Editing a nanobody against a DUF4156 protein

The surface this nanobody covers is mostly beta strand, together with a short helix and a few loop residues. It belongs to a DUF4156 domain-containing protein from Roseobacteraceae, and the sequence shown may be just one domain of it.

Target: MKLAVAGVVALGVLAGCTDSQNRIAFDGQYFRTKVSKVDKQRHVFTVRIRDVARSLDGAREAGRHAGVSYCVENYGSSKITWAVGPDTPPEELQIVDNTLVFQGVCPQL

Starting nanobody: EVQLVESGGGVVQPGGSLRLSCVASRIPISIHVMAWYRQTPGNQRDWLATIFVNGNTRYADSVKGRFTVSRDNAKNTVYLQMNSLRPEDTALYYCRDKLLGYWGQGTLVTVSS

The two are predicted to dock like this:
Amino acid sequence: MKLAVAGVVALGVLAGCTDSQNRIAFDGQYFRTKVSKVDKQRHVFTVRIRDVARSLDGAREAGRHAGVSYCVENYGSSKITWAVGPDTPPEELQIVDNTLVFQGVCPQL
Amino acid sequence: EVQLVESGGGVVQPGGSLRLSCVASRIPISIHVMAWYRQTPGNQRDWLATIFVNGNTRYADSVKGRFTVSRDNAKNTVYLQMNSLRPEDTALYYCRDKLLGYWGQGTLVTVSS
């Protein structure tokens, strides 16, 4: 049961996250993003940005926006320390299956 | 306090191999992006390799095919296997926790005949 539900995660992403009235374009393209906490430490997070082939520059900015939104919502601050992030040189980025992955840390108060 | 301790450096002939280790304390490397850099006198530290949380890796063009980064989460250790070493690989080698920005003290590798 649990594994099959995980396999259809795409359906769970549709709610609110893909509402075209609230979508923001980056470099003229739309990207699906997912922000997850790392382990049990909410201030450490990953961002997954799908459809990177549409525009790498756009995907970088979509990921920046997602990380900023996450840290503002949870910590009231947009100051992020990126391990791998929107300004990381392209050769150092992780892109697998058309998905870009960032990792960062929100400020702690 | 977080510490990264590199070891395994030494003197080796061209074409030889070395395996560097980076033992981390007070951080679980299993959830941190970890990387290797090297520095020659008078120059900035050059990025060499990154190992991501999911185990995927990336390499600088200068070392691709010769160097391999890996980790052992149970030992909280990151490795750099260096093969086909060349004199231009002579440098001080640093491990870095990219998530929190910590650096190790470095281990010296000298490649000379």

All structures and binding changes here are computed predictions, not observations. Numbering is sequential along each chain, with no antibody scheme. Every edit is in the binder, and each mutant is compared with the template, the best design so far.

The starting nanobody has no reliable pose, so S30 in CDR1 and N56 in CDR2 have no assignable partners. Is there any binding benefit from S30R/N56Y?

Result: Yes, a predicted benefit. R30 forms a salt bridge with target D39, and Y56 lies against target Q94 and V96. A charge pair and a broad ring plausibly help anchor the loops, though their shares cannot be separated here. This mutant becomes the template.

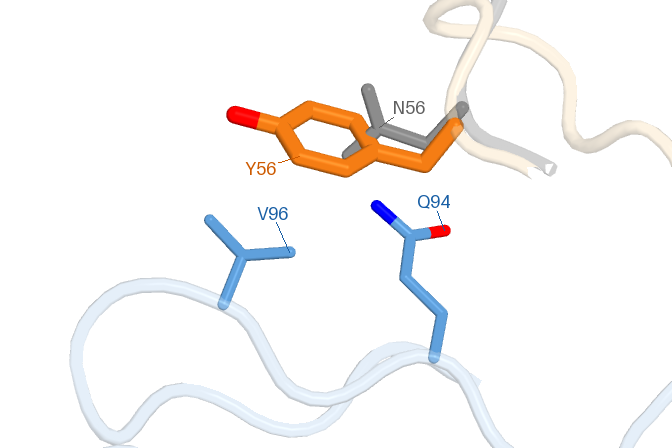
N56Y beside target Q94 and V96, with the old side chain gray, the new one orange and target residues blue. Only one of the repeated predictions is pictured each time, with dashes for its possible hydrogen bonds; only those that persist from model to model count as bonds in the text.

In CDR2, R58 rests on target E91 and hydrogen-bonds to the backbone of E91 and L93. Does R58N give better affinity than the template has?

Result: No, poorer predicted affinity. The mutant cannot be placed with confidence. Asparagine probably lacks the reach and positive charge that suit this acidic helix, so R58 stays.

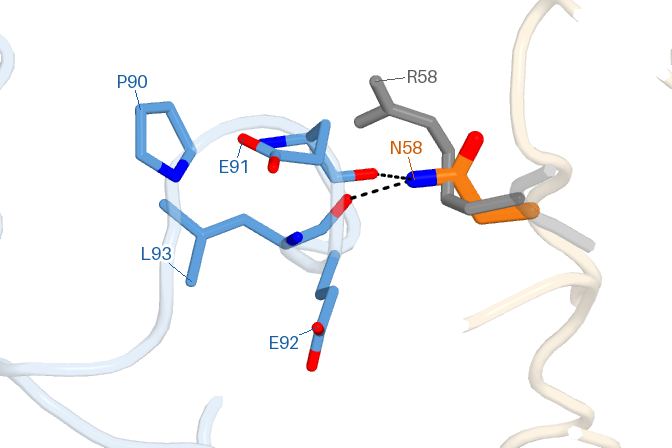
R58N with target P90, E91, E92 and L93.

V53, also in CDR2, only grazes target Q103. What is the impact of V53I on binding strength?

Result: Predicted binding strength increases. I53 brushes target T46 as well as Q103. The extra carbon may fill a little space, but such light contacts explain little. I53 joins the template.

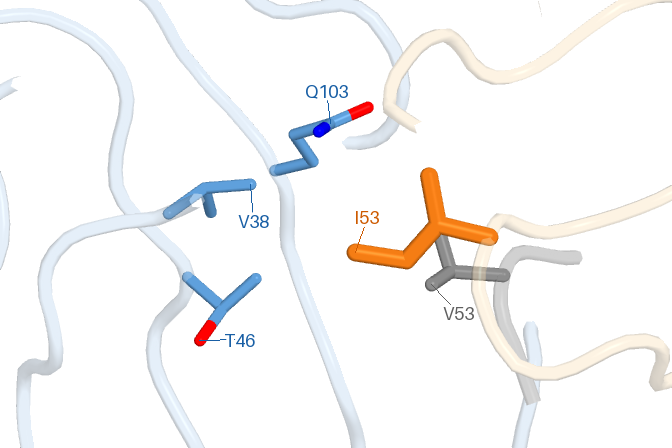
V53I with target V38, T46 and Q103.

R30 pairs with target D39, and R58 holds target E91. V33 in CDR1 sits against target A83, V84 and Q103, and its backbone hydrogen-bonds to Q103. What's the verdict on R30S/V33L/R58Y?

Result: Unfavourable, with much weaker predicted binding and no dependable pose. Removing both arginines from their acidic partners is a likely cause, while the effect of the larger leucine cannot be singled out. The template stands.

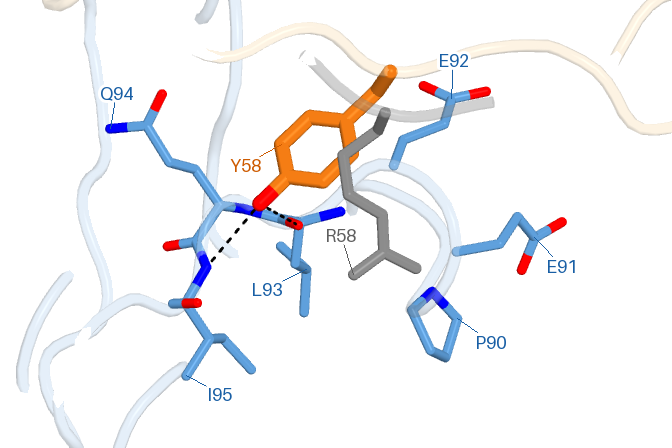
R58Y with target P90, E91, E92, L93, Q94 and I95.

With I53 in the template, R58 still lies on target E91 and hydrogen-bonds to its backbone. Is R58N better, worse or a tie in this setting?

Result: Worse, by a large predicted margin. N58 hydrogen-bonds to the backbone of target L93 and I53 settles against target Q103, but the E91 contacts go, as does the backbone bond from V33 to Q103. The new contacts seem a poor exchange, and R58 remains.

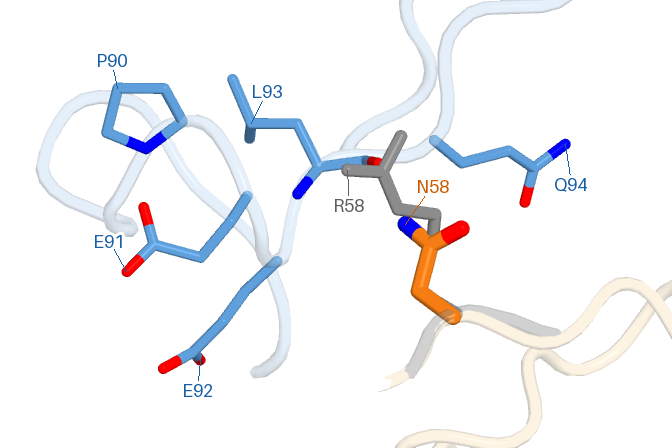
R58N with target P90, E91, E92, L93 and Q94.

H32 in CDR1 makes only glancing contact with target Q103. Is there any binding benefit from H32Y?

Result: None. It is a large predicted liability, and the pose becomes uncertain. The bigger ring may not fit among its present neighbours, though the contacts do not show why. The template keeps H32.

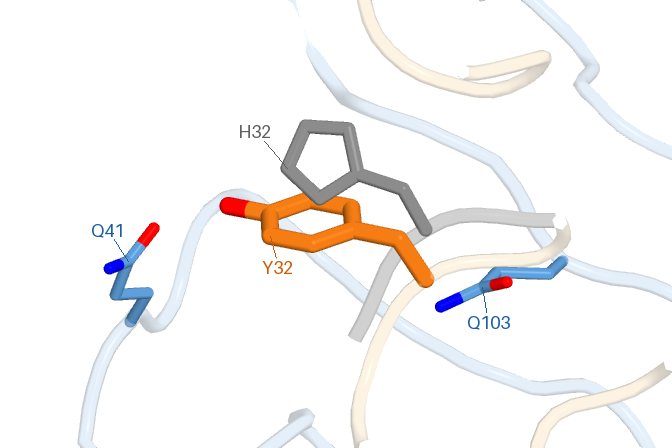
H32Y with target Q41 and Q103.

L99 in CDR3 nestles against target V44, A83, Q103, G104 and V105. Does L99S improve affinity over the template?

Result: No, predicted affinity is poorer. S99 hydrogen-bonds to target Q103, I53 leans on Q103, and binder K98 bonds to the backbone of target A83. However, the hydrogen bonds from V33 to Q103 and from binder N54 to target Q94 disappear. A polar group on this largely nonpolar patch may unsettle the wider interface. The edit is dropped.

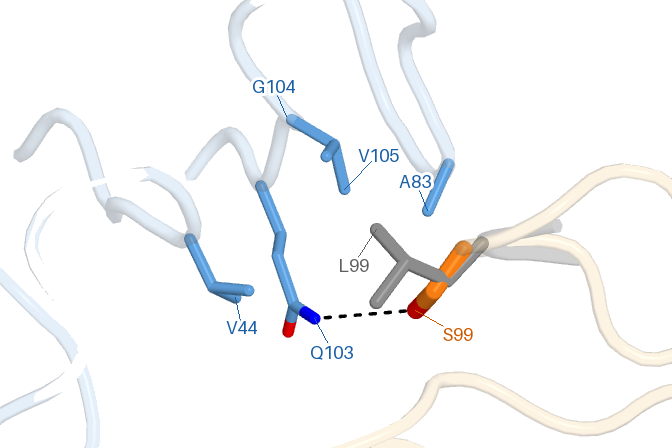
L99S with target V44, A83, Q103, G104 and V105.

I31 in CDR1 presses on target V38, and its backbone hydrogen-bonds to target Q103. How does I31M affect binding strength?

Result: Predicted binding strength decreases. M31 keeps both interactions and also reaches target D39, so the contacts do not account for the loss. Methionine's flexibility may carry a cost. The template is unchanged.

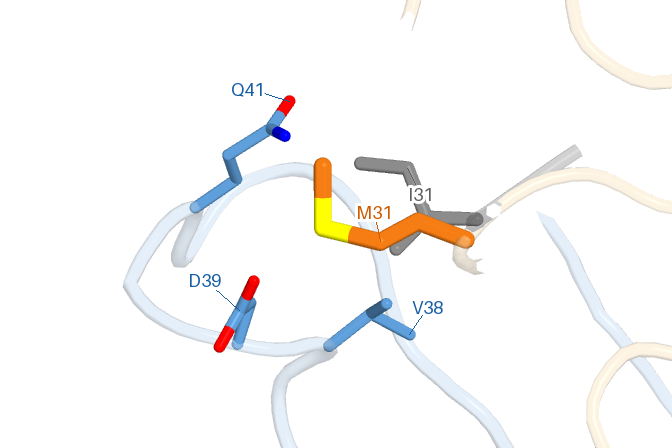
I31M with target V38, D39 and Q41.

N54 in CDR2 hydrogen-bonds to target Q94. What's the verdict on N54R?

Result: Unfavourable, with weaker binding predicted. R54 gives up that bond and comes close to target R48, where the two positive charges probably repel. The template retains N54.

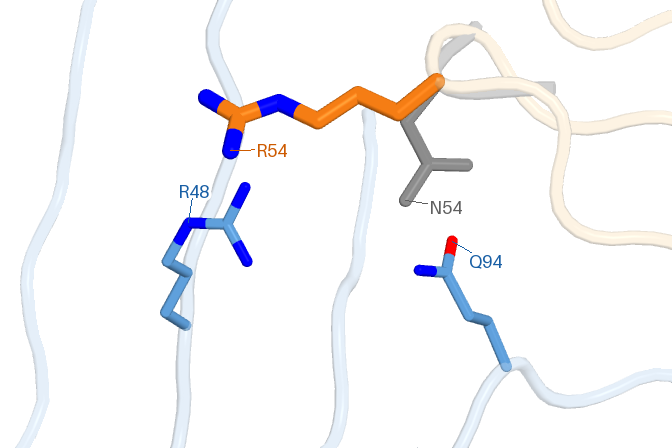
N54R with target R48 and Q94.

R30 makes its salt bridge with target D39. Is R30I better, worse or a tie?

Result: Worse, in the prediction. I30 finds no lasting partner on the target. A nonpolar side chain cannot pair with aspartate, which likely explains the decline. R30 stays.

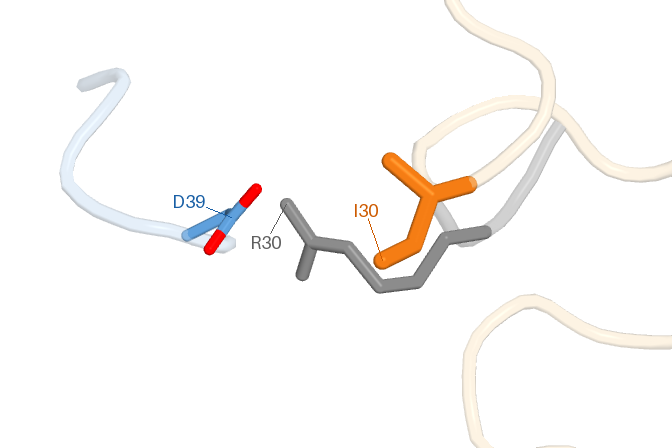
R30I with target D39.

Y56 covers target Q94 and V96, and R58 engages target E91. K98 in CDR3 lies on target A83 and forms a salt bridge with target E92. Is there any binding benefit from Y56R/R58H/K98I?

Result: None. The model predicts a severe liability and gives no trustworthy pose. The ring and both long basic side chains facing the acidic helix go at once, so no single edit can be blamed. None is kept.

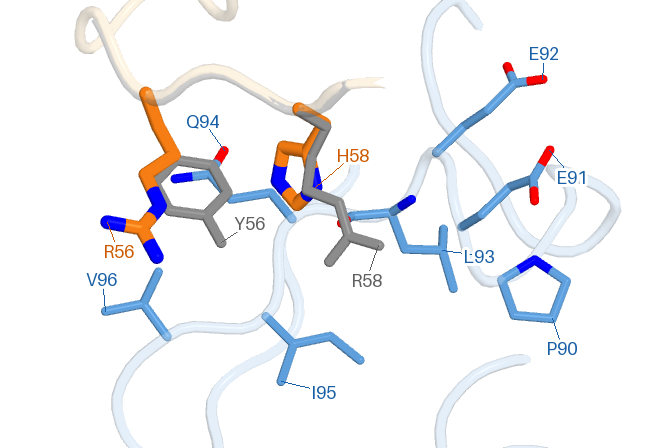
Y56R and R58H, with the mutant laid onto the earlier design's pose, beside target P90, E91, E92, L93, Q94, I95 and V96.

R58 continues to lie along target E91, bonded to its backbone. Does R58S offer better affinity than the template?

Result: No, far poorer predicted affinity. S58 hardly reaches target E91 and E92. Like asparagine, serine is presumably too short and lacks the charge to stand in for arginine, which is retained.

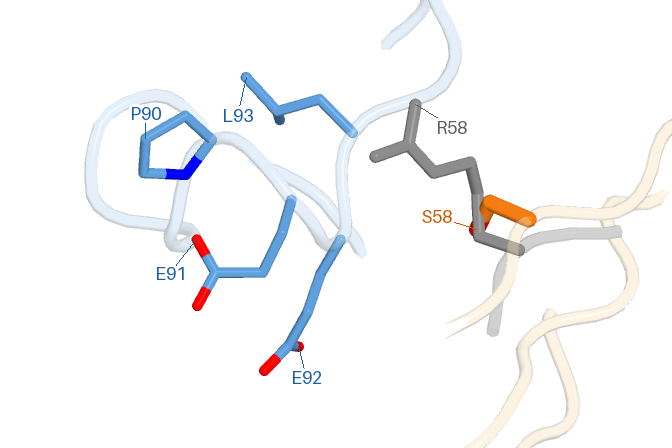
R58S with target P90, E91, E92 and L93.

I31 contacts target V38 and bonds to Q103 through its backbone, H32 skims Q103, and L99 fills the patch around target V44, A83 and V105. What does I31M/H32Y/L99A do to binding strength?

Result: Predicted binding strength increases. M31 spreads across target V38, D39, Q41 and V44 and keeps its backbone bond. Y32 rests on V44, while A99 only lightly meets target T81, A83, Q103 and V105.

I31M and H32Y each fared badly alone, so the edits appear to depend on one another. Perhaps shrinking L99 frees V44 for the CDR1 side chains, but L99A is never tested alone. All three enter the template.

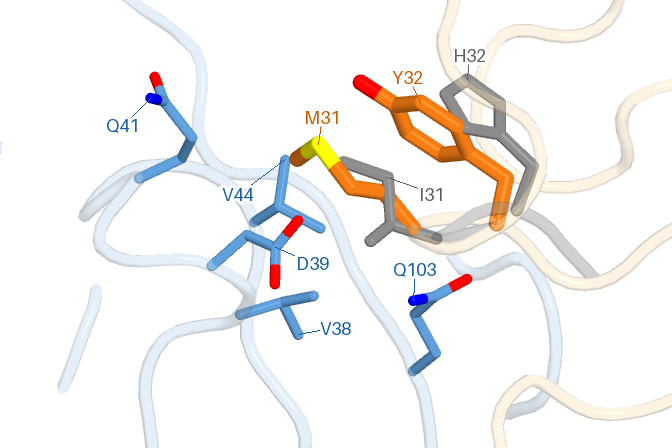
I31M and H32Y with target V38, D39, Q41, V44 and Q103.

In this remodelled CDR1, R30 still pairs with target D39. What's the verdict on R30S?

Result: Unfavourable, with a large predicted loss of binding. S30 has no stable contact. M31 also slips off target Q41 and V44, and I53 loses a contact it now makes with target V38. The salt bridge seems to position its neighbours too, and R30 is kept.

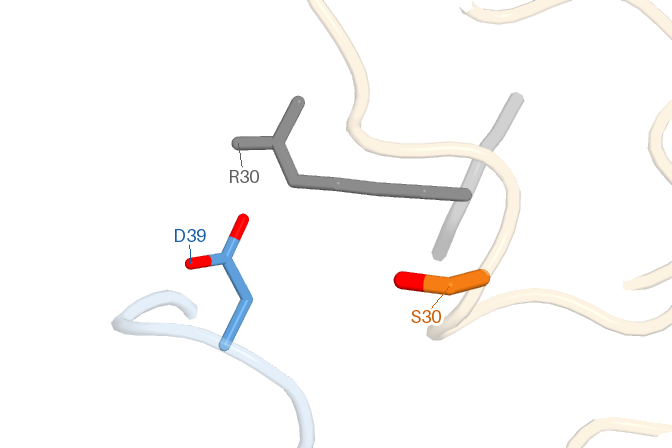
R30S with target D39.

K98 lies against target A83 and pairs with target E92. Is K98R better, worse or a tie?

Result: A predicted tie. R98 preserves both interactions and adds a hydrogen bond to the A83 backbone, with no clear gain. Either long, positive side chain apparently serves, and the template keeps lysine.

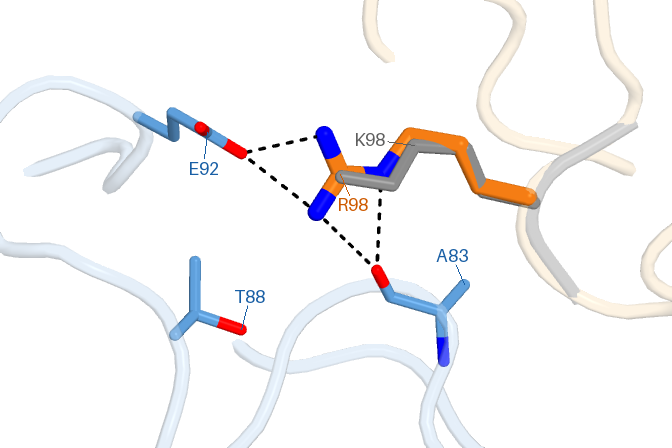
K98R with target A83, T88 and E92.

I53 sits against target V38, while K98 spans target A83 and E92. Is there any binding benefit from I53L/K98Y?

Result: None. It is a major predicted liability, leaving no well-defined pose. Tyrosine cannot form the salt bridge to E92, a plausible cause, but leucine's different branching may also matter. Neither edit is adopted.

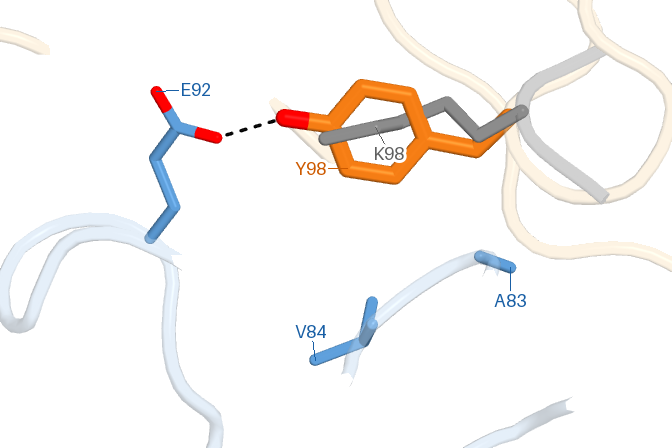
K98Y with target A83, V84 and E92.

In the current template, N54 makes only faint contact with target Q94. Does N54D give better affinity?

Result: Yes, better predicted affinity. D54 hydrogen-bonds to Q94, and its carboxylate is a strong acceptor. Negative charge may also suit the vicinity of target R48, which would fit the loss with N54R, although no salt bridge appears. This mutant is the new template.

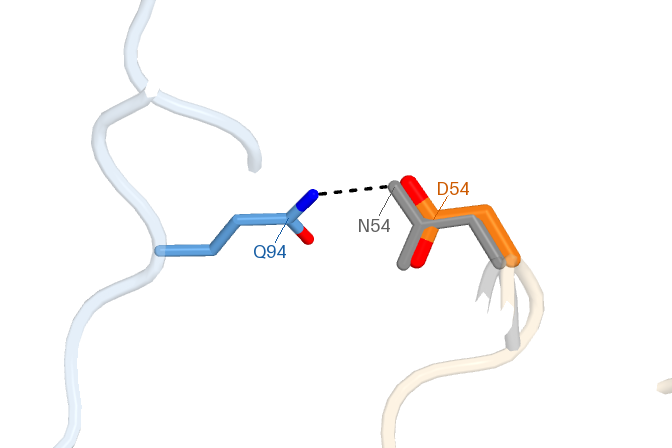
N54D with target Q94.

D54 bonds to target Q94, Y56 lies over target Q94 and V96, and A99 just brushes target T81, A83, Q103 and V105. What is the impact of D54N/Y56L/A99Q on binding strength?

Result: Predicted binding strength decreases sharply, and the pose is no longer certain. D54N undoes a modelled gain. Losing the ring at 56 and putting a larger, polar residue at 99 may add to the damage, but neither is isolated. The template stands.

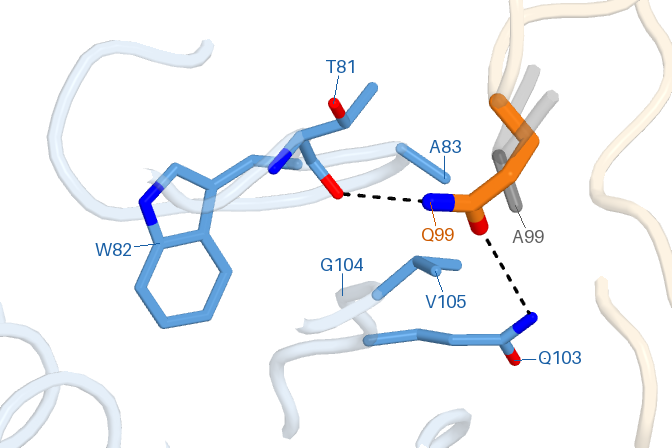
A99Q with target T81, W82, A83, Q103, G104 and V105.

The best design overall is therefore the starting nanobody with S30R/I31M/H32Y/V53I/N54D/N56Y/L99A. It is predicted to bind far better than the start, with a confidently modelled interface.

Final nanobody: EVQLVESGGGVVQPGGSLRLSCVASRIPIRMYVMAWYRQTPGNQRDWLATIFIDGYTRYADSVKGRFTVSRDNAKNTVYLQMNSLRPEDTALYYCRDKALGYWGQGTLVTVSS

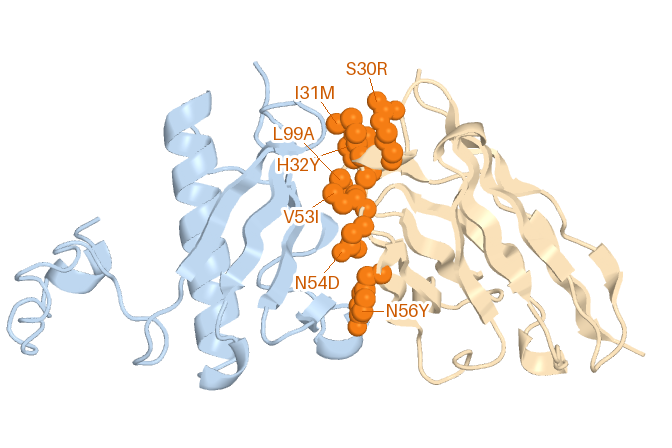
The whole final complex, with the target pale blue, the binder pale orange and the side chains that differ from the start as orange spheres.

What does this target want from a binder? The predictions favor long, positive side chains facing its acidic residues: binder R30 at D39, R58 at E91, and lysine or arginine at 98 for E92. Near target Q94 they favor aspartate at 54, with Y56 covering Q94 and V96.

Along the strands, they favor I53 against target V38, and M31 with Y32 over target V44, taken together with the small A99. The backbones of binder residues 31 and 33 hydrogen-bond to target Q103. Unchanged binder residues supply further packing: V33 on A83 and V84, F52 on V84 and Q94, L100 on V105, and framework W47 on E91 and E92.

The predictions argue against short or uncharged replacements at 30 and 58, positive charge at 54, serine in place of L99, and making I31M or H32Y alone. An added contact is no guarantee of a predicted gain, so judge each edit along with its neighbours.